Substitution trials on a minibinder for shikimate kinase

The target was shikimate kinase from Alphaproteobacteria.

Target sequence: MKPQVFLFDGPIGVGKTSLGQGVAERLALAFIDGDDHCKTERWLDSSLQTNKSIASLCIKLLDSGQGVIVAYPVRRTNWIFFKETFARLGYCCRCIGLIAQSSQIAKRERVLSKGELARSMQMIKEGYGQRSFCDLIYHTDKADLETNCVRLADSIRALP

Starting minibinder: MTKEQAIKAADRLAAQTTDPFVLLKYRAFKKVIARGKLTDEEHNDLRGFLNSVLTPEKIEELAR

Computed backbone of the complex, before any changes:
Amino acid sequence: MKPQVFLFDGPIGVGKTSLGQGVAERLALAFIDGDDHCKTERWLDSSLQTNKSIASLCIKLLDSGQGVIVAYPVRRTNWIFFKETFARLGYCCRCIGLIAQSSQIAKRERVLSKGELARSMQMIKEGYGQRSFCDLIYHTDKADLETNCVRLADSIRALP
Amino acid sequence: MTKEQAIKAADRLAAQTTDPFVLLKYRAFKKVIARGKLTDEEHNDLRGFLNSVLTPEKIEELAR
């Protein structure tokens, strides 16, 4: 199977990092936390520098023959940027949407600040994790983390 | 900065650059605009893009 990129989109607290790490391990993929590349204001995390940094690291992995999961919130503009950047090099890029009820996000072991929770709720309203360009939408609040990793990895393996 | 001014600056930036990532990001905005007007979130993204590659003075110049 040719290496490809999987963007894990979703609101703050949905499990992008923990689920992305677990699925990457199961599928023998690399994992990138997109927040590690965000050096400016967070609401500008779709800036060219952030997008370029993520894309460049993905390209190095893909050229070495390794697929990658990127935990990163996605809007239509940066989706088009990533998809076309990788397509020009012959690589597939898919978006995986992660969603959960806001009440379930508040119960997670990772305690969000009031500001983080408010931003998470706003991100749900804005459609994060539920984009029309997602190949798969996964509900992270129906099982424990281990079960979610197994189920999501199986669903990704089954993508055409 | 208005949506129109930001688009004008982006068009002029694209005409002046050979950086493939700048051009890919610019083309993404053009495809979004071709489908309809930019939303407020997309307008914020466009401003973030301009600020990430240009000084405020240069943005003002290109938006004129």

Nothing was measured experimentally; all structures and binding outcomes were computational predictions.

Trial 1. The starting sequence, the first working design, received V22F, L24F, K31E and V53I. Binder V22 and V53 had touched target L48, L24 had rested on target F81, T85 and R88, and K31 had paired with target E84. Engineered into the working design, the substitutions were predicted to loosen binding greatly and were dropped. No reliable pose emerged; crowding and a carboxylate facing target E84 were plausible causes.

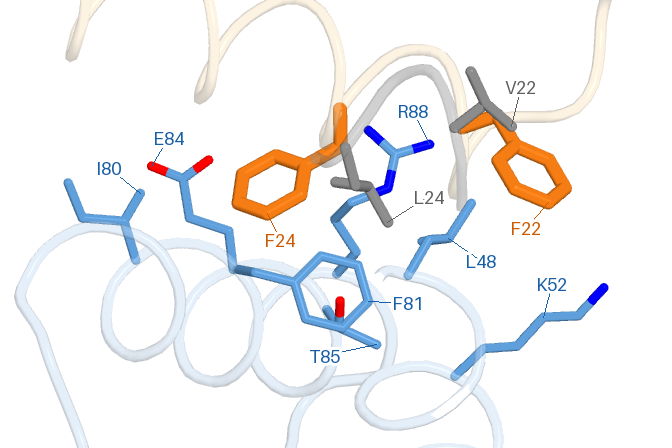
L24F and V22F overlaid on the earlier pose, with old side chains gray, new ones orange and target residues, including L48, F81 and R88, blue. Here and below, any dashes link polar atoms that lie close in one sampled model; the text counts only contacts that most of the models share.

Trial 2. The substitutions were F21L, K31R, E41D and F49M. The old residues had contacted target K52 and F81, I80 and E84, R75 and E126, and L48, respectively. In the computed assessment, the variant bound less strongly than the working design and was set aside. L21 and R31 kept their partners, D41 switched its salt bridge from target R75 to R119, and M49 only grazed target L48. Reduced aromatic packing may have outweighed the new contacts.

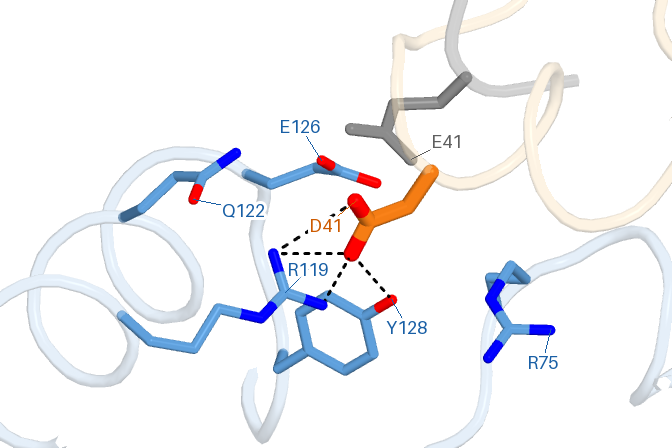
E41D with target R75, R119, E126 and Y128.

Trial 3. K25S was paired with E42D. Binder K25 had lain against target L48 and F81 and hydrogen-bonded to N51, while binder E42 had brushed target T77. When the pair was introduced, predicted binding weakened sharply, so neither was kept. S25 scarcely reached the target, D42 made no lasting contact, and binder E41 lost its salt bridge to target R75. Serine was probably too short to replace the packing of lysine's long aliphatic stem.

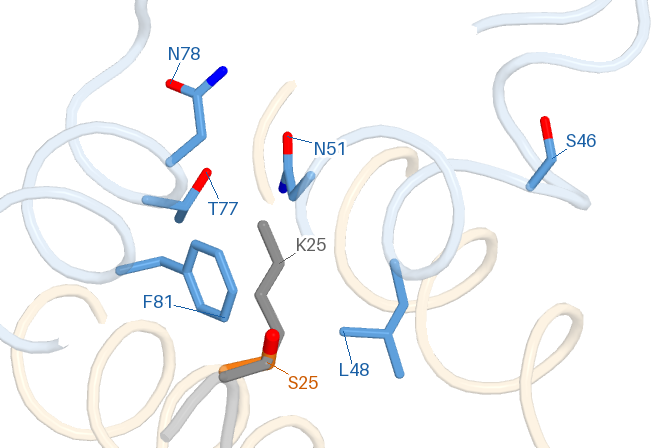
K25S with target L48, N51 and F81.

Trial 4. This trial combined F21T, V22E, L24I and E42V. Binder F21 and L24 had shared target F81, V22 had touched target L48, and E42 had been peripheral. By the model's reckoning, the variant was a far weaker binder than the working design, which stayed. Its placement was uncertain, but removing a ring and putting a charge beside target L48 may have spoiled the hydrophobic patch.

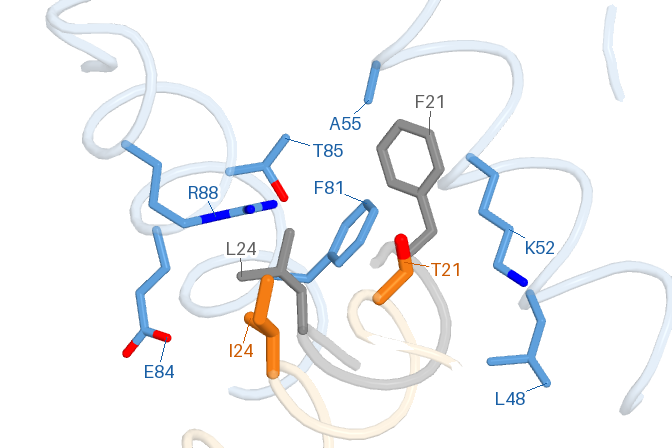
F21T and L24I with target K52, F81, T85 and R88.

Trial 5. F21D, A28L, F29M and N51R went in together. Binder F21 had contacted target K52 and F81, A28 target I80, and F29 target T77; binder N51 had no regular partner. The changes hurt predicted binding badly and were discarded. With no dependable pose, the cause stayed open, although aspartate seemed a poor neighbor for target F81, and leucine may have overfilled position 28.

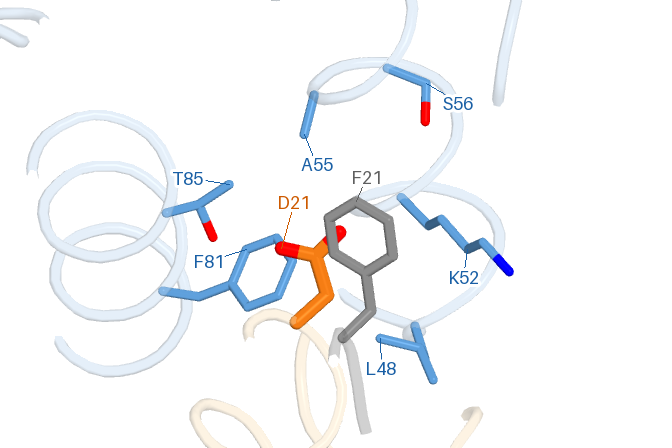
F21D overlaid on the earlier pose, with target K52, A55 and F81.

Trial 6. The binder received R35H, E41D, E42Q and D45S. R35 had lain against target R76; in the third helix, E41 and D45 had formed salt bridges with target R75, and E42 had skimmed target T77. Built into the working design, the set loosened modelled binding greatly and was not retained. The complex was poorly defined, possibly because less negative charge faced target R75.

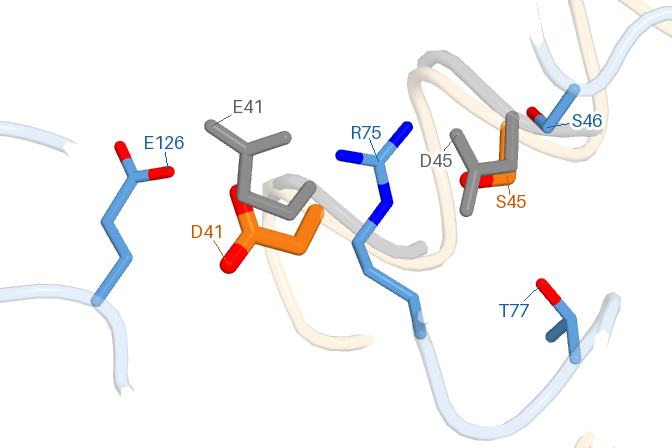
D45S and E41D overlaid on the earlier pose, with target R75, T77 and E126.

Trial 7. E41K was combined with F49Y. Binder E41 had paired with target R75 while sitting near target E126, and F49 had touched target L48. On assessment, the variant was predicted to bind much less strongly than the working design and was dropped. No trustworthy contacts were obtained. Lysine might have suited target E126 but repelled R75, and the tyrosine hydroxyl's effect could not be separated.

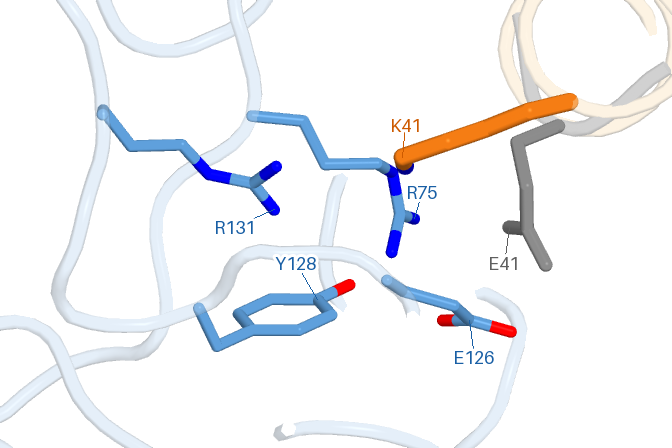
E41K overlaid on the earlier pose, with target R75, E126 and R131.

Trial 8. The substitutions were K25R, K31E, E41P and D45N. Binder K25 had hydrogen-bonded to target N51, K31 had paired with target E84, and E41 and D45 with target R75. Once these were introduced, expected binding fell steeply, and the working design stood. The model settled on no clear pose. Lost charge pairing was a likely cause, and proline may also have disturbed the third helix.

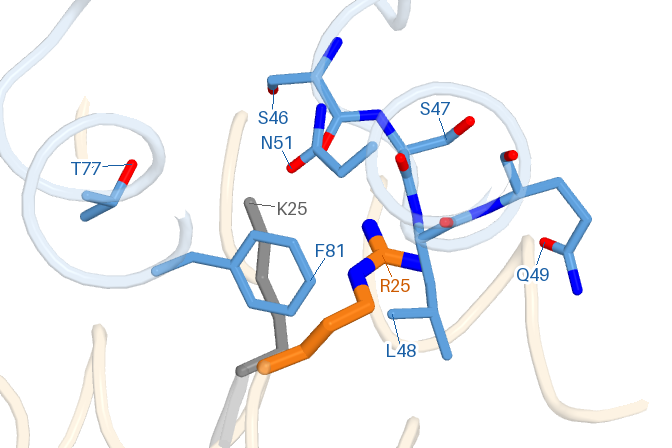
K25R overlaid on the earlier pose, with target L48, N51 and F81.

Trial 9. V22W, D45M, G48T and S52I were tested. Binder V22 had touched target L48, D45 had engaged target R75 and T77, G48 had grazed target S47, and S52 had hydrogen-bonded to the backbone of target L48. The model judged the variant a much weaker binder, and it was discarded. It could not be placed reliably; added bulk and lost polar partners were both possible reasons.

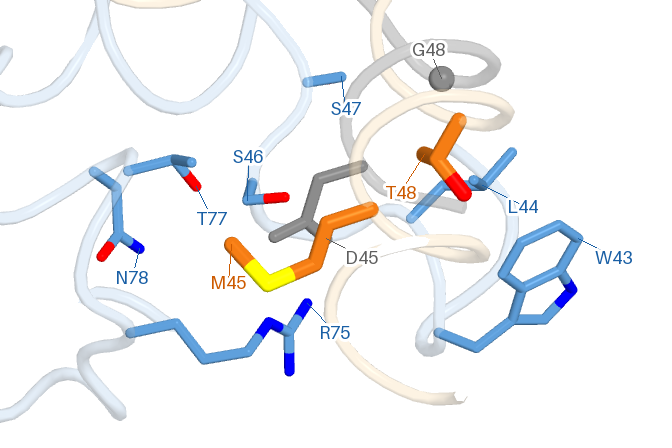
D45M and G48T overlaid on the earlier pose, with target W43, S47, R75 and T77.

Trial 10. This trial joined A28Q, F29L, G48M and V53Y. The old residues had met target I80, T77, S47 (faintly) and L48, respectively. The changes hurt computed binding severely and were not kept. No convincing pose resulted, perhaps because the larger side chains at 28, 48 and 53 held the binder's helices off the target.

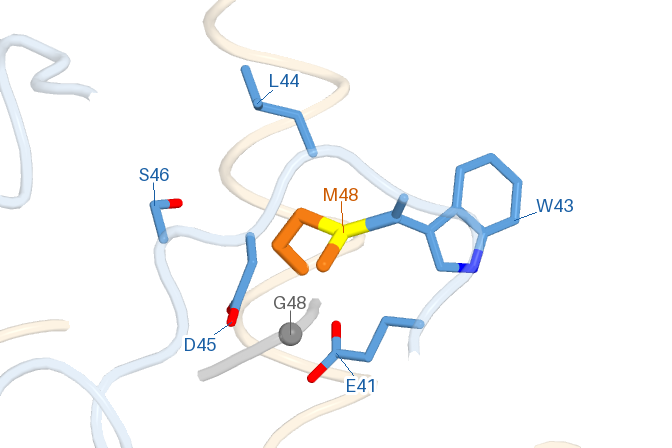
G48M with target W43, L44 and S46.

Trial 11. The binder received L24M, A28L, K31N and D45S. L24, A28 and K31 had lined the target helix bearing I80, F81 and E84, while D45 had paired with target R75. Engineered into the working design, the set was predicted to loosen binding greatly and was dropped. The pose was unresolved, but neutral residues could not have preserved the salt bridges, and leucine may again have crowded position 28.

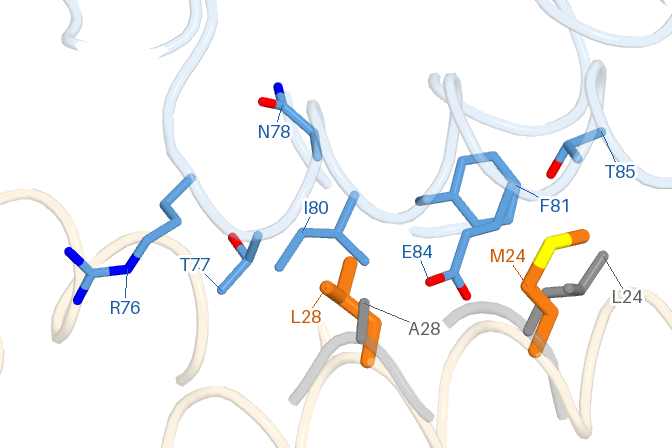
L24M and A28L overlaid on the earlier pose, with target I80, F81 and E84.

Trial 12. V32D and R35W altered the end of the second helix, where V32 had rested on target R76 and T77, and R35 on target R76. Assessed computationally, the variant bound far less strongly than the working design, which remained. No credible pose was found. Although aspartate could complement an arginine, burying it in valine's place may have been costly, as may tryptophan's bulk.

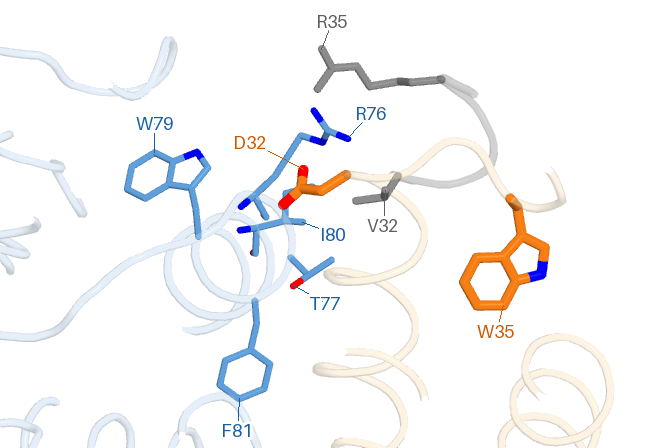
V32D and R35W overlaid on the earlier pose, with target R76, T77 and I80.

Trial 13. V32Y was paired with E42S. Binder V32 had sat against target R76 and T77, and E42 had only just reached the latter. With both introduced, predicted binding weakened greatly, and neither was retained. The geometry was uncertain. Together with trial 12, this suggested that position 32 suited a compact nonpolar residue, though neither trial isolated it.

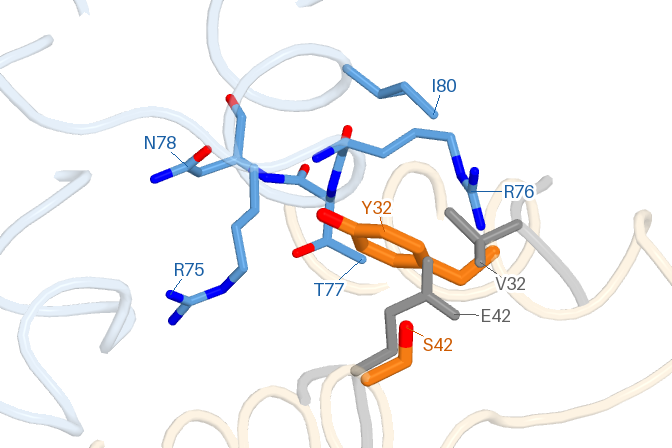
V32Y and E42S overlaid on the earlier pose, with target R75, R76 and T77.

Trial 14. The substitutions were V22A, K25Y, K37P and G48N. Binder V22 had touched target L48, and K25 target L48, N51 and F81; loop residue K37 had no stable partner, and G48 had grazed target S47. By the model's reckoning, the variant was a stronger binder, and it became the working design. In a shifted pose, Y25 spread across target S47, L48, N51, T77 and F81, hydrogen-bonding to S47. A22 still touched target L48, the P37 backbone hydrogen-bonded to target R76, and N48 met target W43. The tyrosine ring plausibly filled the space between target helices better than lysine or serine, but the gain belonged to the whole set.

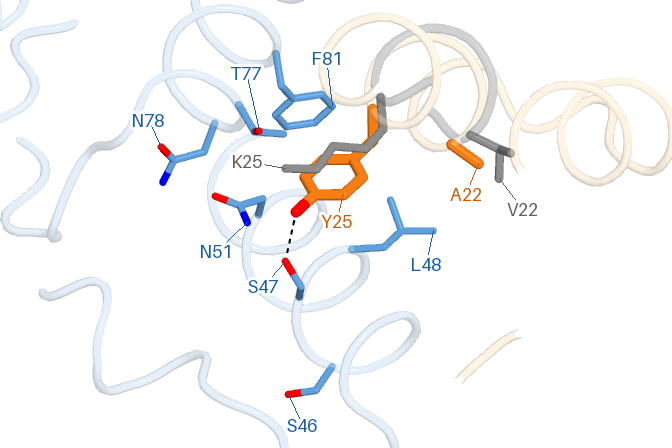
K25Y and V22A with target S47, L48, N51, T77 and F81.

Trial 15. A22L, L24I, Y26D and F49D were applied. Binder A22 had touched target L48, and L24 target F81, T85 and R88; after the shift, Y26 had lain on target L44, and F49 on target W43 and L44. The changes hurt predicted binding badly and were discarded. No pose was dependable, but exchanging aromatic rings for carboxylates beside hydrophobic residues was probably unfavorable.

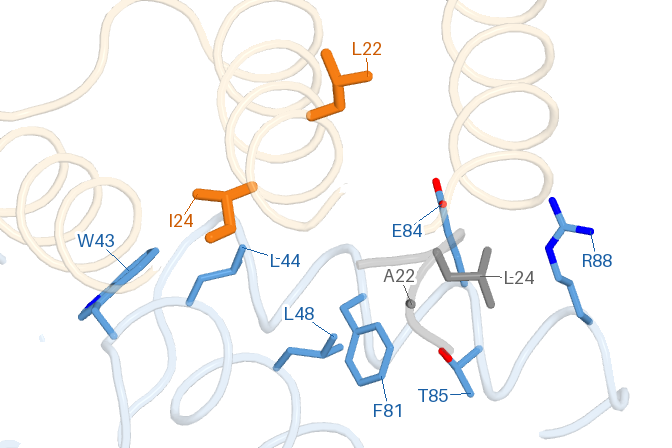
L24I and A22L overlaid on the earlier pose, with target L48, F81 and T85.

Trial 16. This trial combined L13A, A28M, P37H and L38M. Binder A28 had nestled against target T77, I80 and F81, and the P37 backbone had bonded to target R76; L13 and L38 had skimmed target L44 and R76, respectively. Built into the working design, the set loosened modelled binding greatly and was dropped. Placement was unreliable. As with leucine and glutamine, methionine may have been too large for position 28.

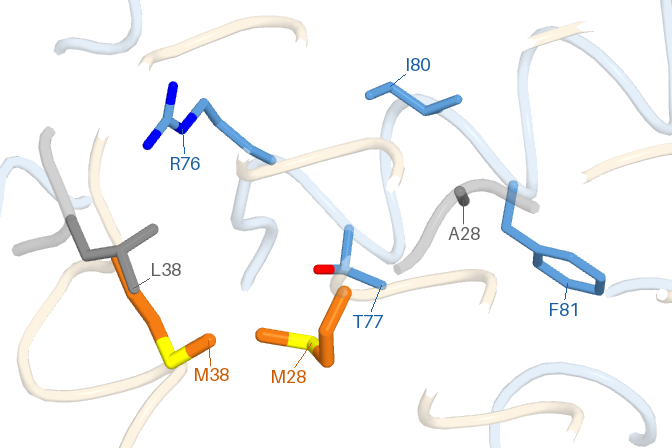
A28M and L38M overlaid on the earlier pose, with target R76, T77, I80 and F81.

Trial 17. L24K accompanied E41A. Binder L24 had covered target F81, T85 and R88, while E41 had formed salt bridges with target R75 and R119 and a hydrogen bond with Y128. On assessment, the variant was expected to bind far less strongly than the working design and was set aside. No firm pose emerged. Lysine near target R88 and the missing carboxylate could each have contributed.

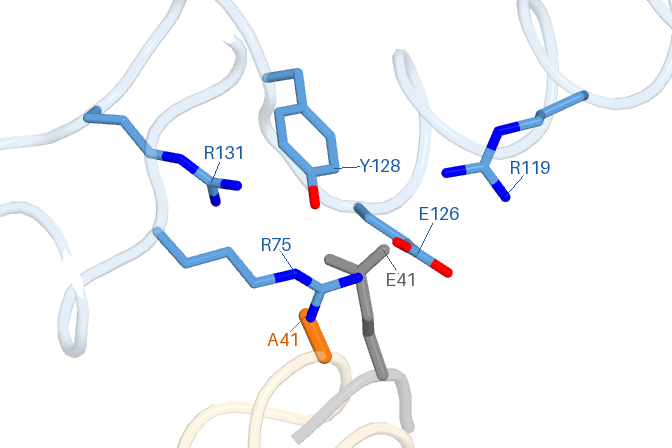
E41A with target R75, R119, E126 and Y128.

Trial 18. L13Y was paired with F29H. Binder L13, in the first helix, had brushed target L44, and F29 had rested on target T77. When the pair was introduced, predicted binding improved, and both were carried forward. H29 stayed on target T77, while Y13 had no persistent target contact. The pose moved again: binder Y25, K31 and R35 gained packing against target N78, E84 and R76, respectively, though Y25 lost its hydrogen bond to target S47 and R27 its salt bridge to target E84. The contacts did not clearly explain the gain, which may have come from this repositioning.

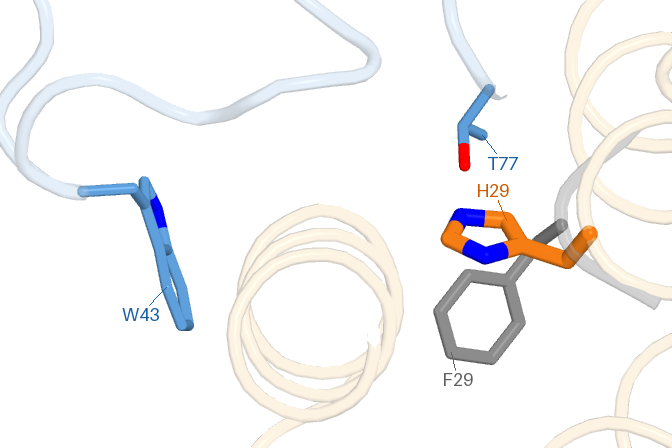
F29H with target W43 and T77.

Trial 19. R35A was combined with N44R. Binder R35 had lain against target R76 despite their like charges, and N44 had no regular partner. The model rated the variant a weaker binder than the working design, and it was not kept. A35 hardly reached target R76, R44 only grazed target L44, and binder K31 lost its packing on target E84. Binder E41 and E42 gained salt bridges to target R119 and R76, respectively, so lost packing may have outweighed better charge pairing.

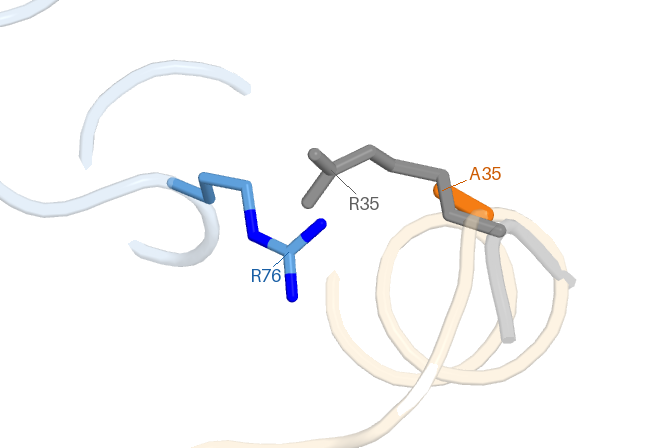
R35A with target R76.

The best design overall came from trial 18 and carried L13Y, V22A, K25Y, F29H, K37P and G48N. It was predicted to bind better than the start, with a confidently modelled interface.

Final sequence: MTKEQAIKAADRYAAQTTDPFALLYYRAHKKVIARGPLTDEEHNDLRNFLNSVLTPEKIEELAR

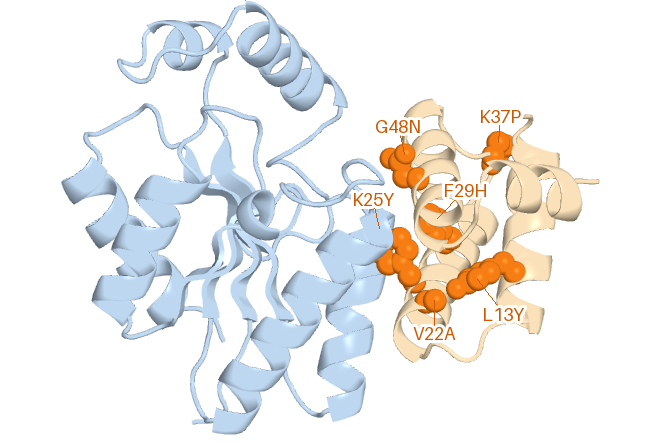
The final complex, with the target pale blue, the binder pale orange and side chains that differ from the start as orange spheres.

The predictions favored an interface carried by the binder's second helix, with hydrophobic F21 and L24 around target F81 and an aromatic Y25 spanning target L48, T77, N78 and F81 while hydrogen-bonding to N51. Further along, they favored a small A28 against target I80, a ring at 29 and a compact V32 on target T77, a positive K31 opposite target E84, and a long R35 against target R76. Acidic binder residues flanked this core: D19 paired with target K52, D45 paired with target R75, and E41 hydrogen-bonded to target Y128. Nonpolar F49 and V53 covered target L48.

The predictions disfavored variants that enlarged position 28, shortened 25 to serine, put bulk or charge at 32, placed charges in the hydrophobic contacts, or removed the charges at 31, 41 and 45. Because every trial changed several residues, each positional preference remained an inference.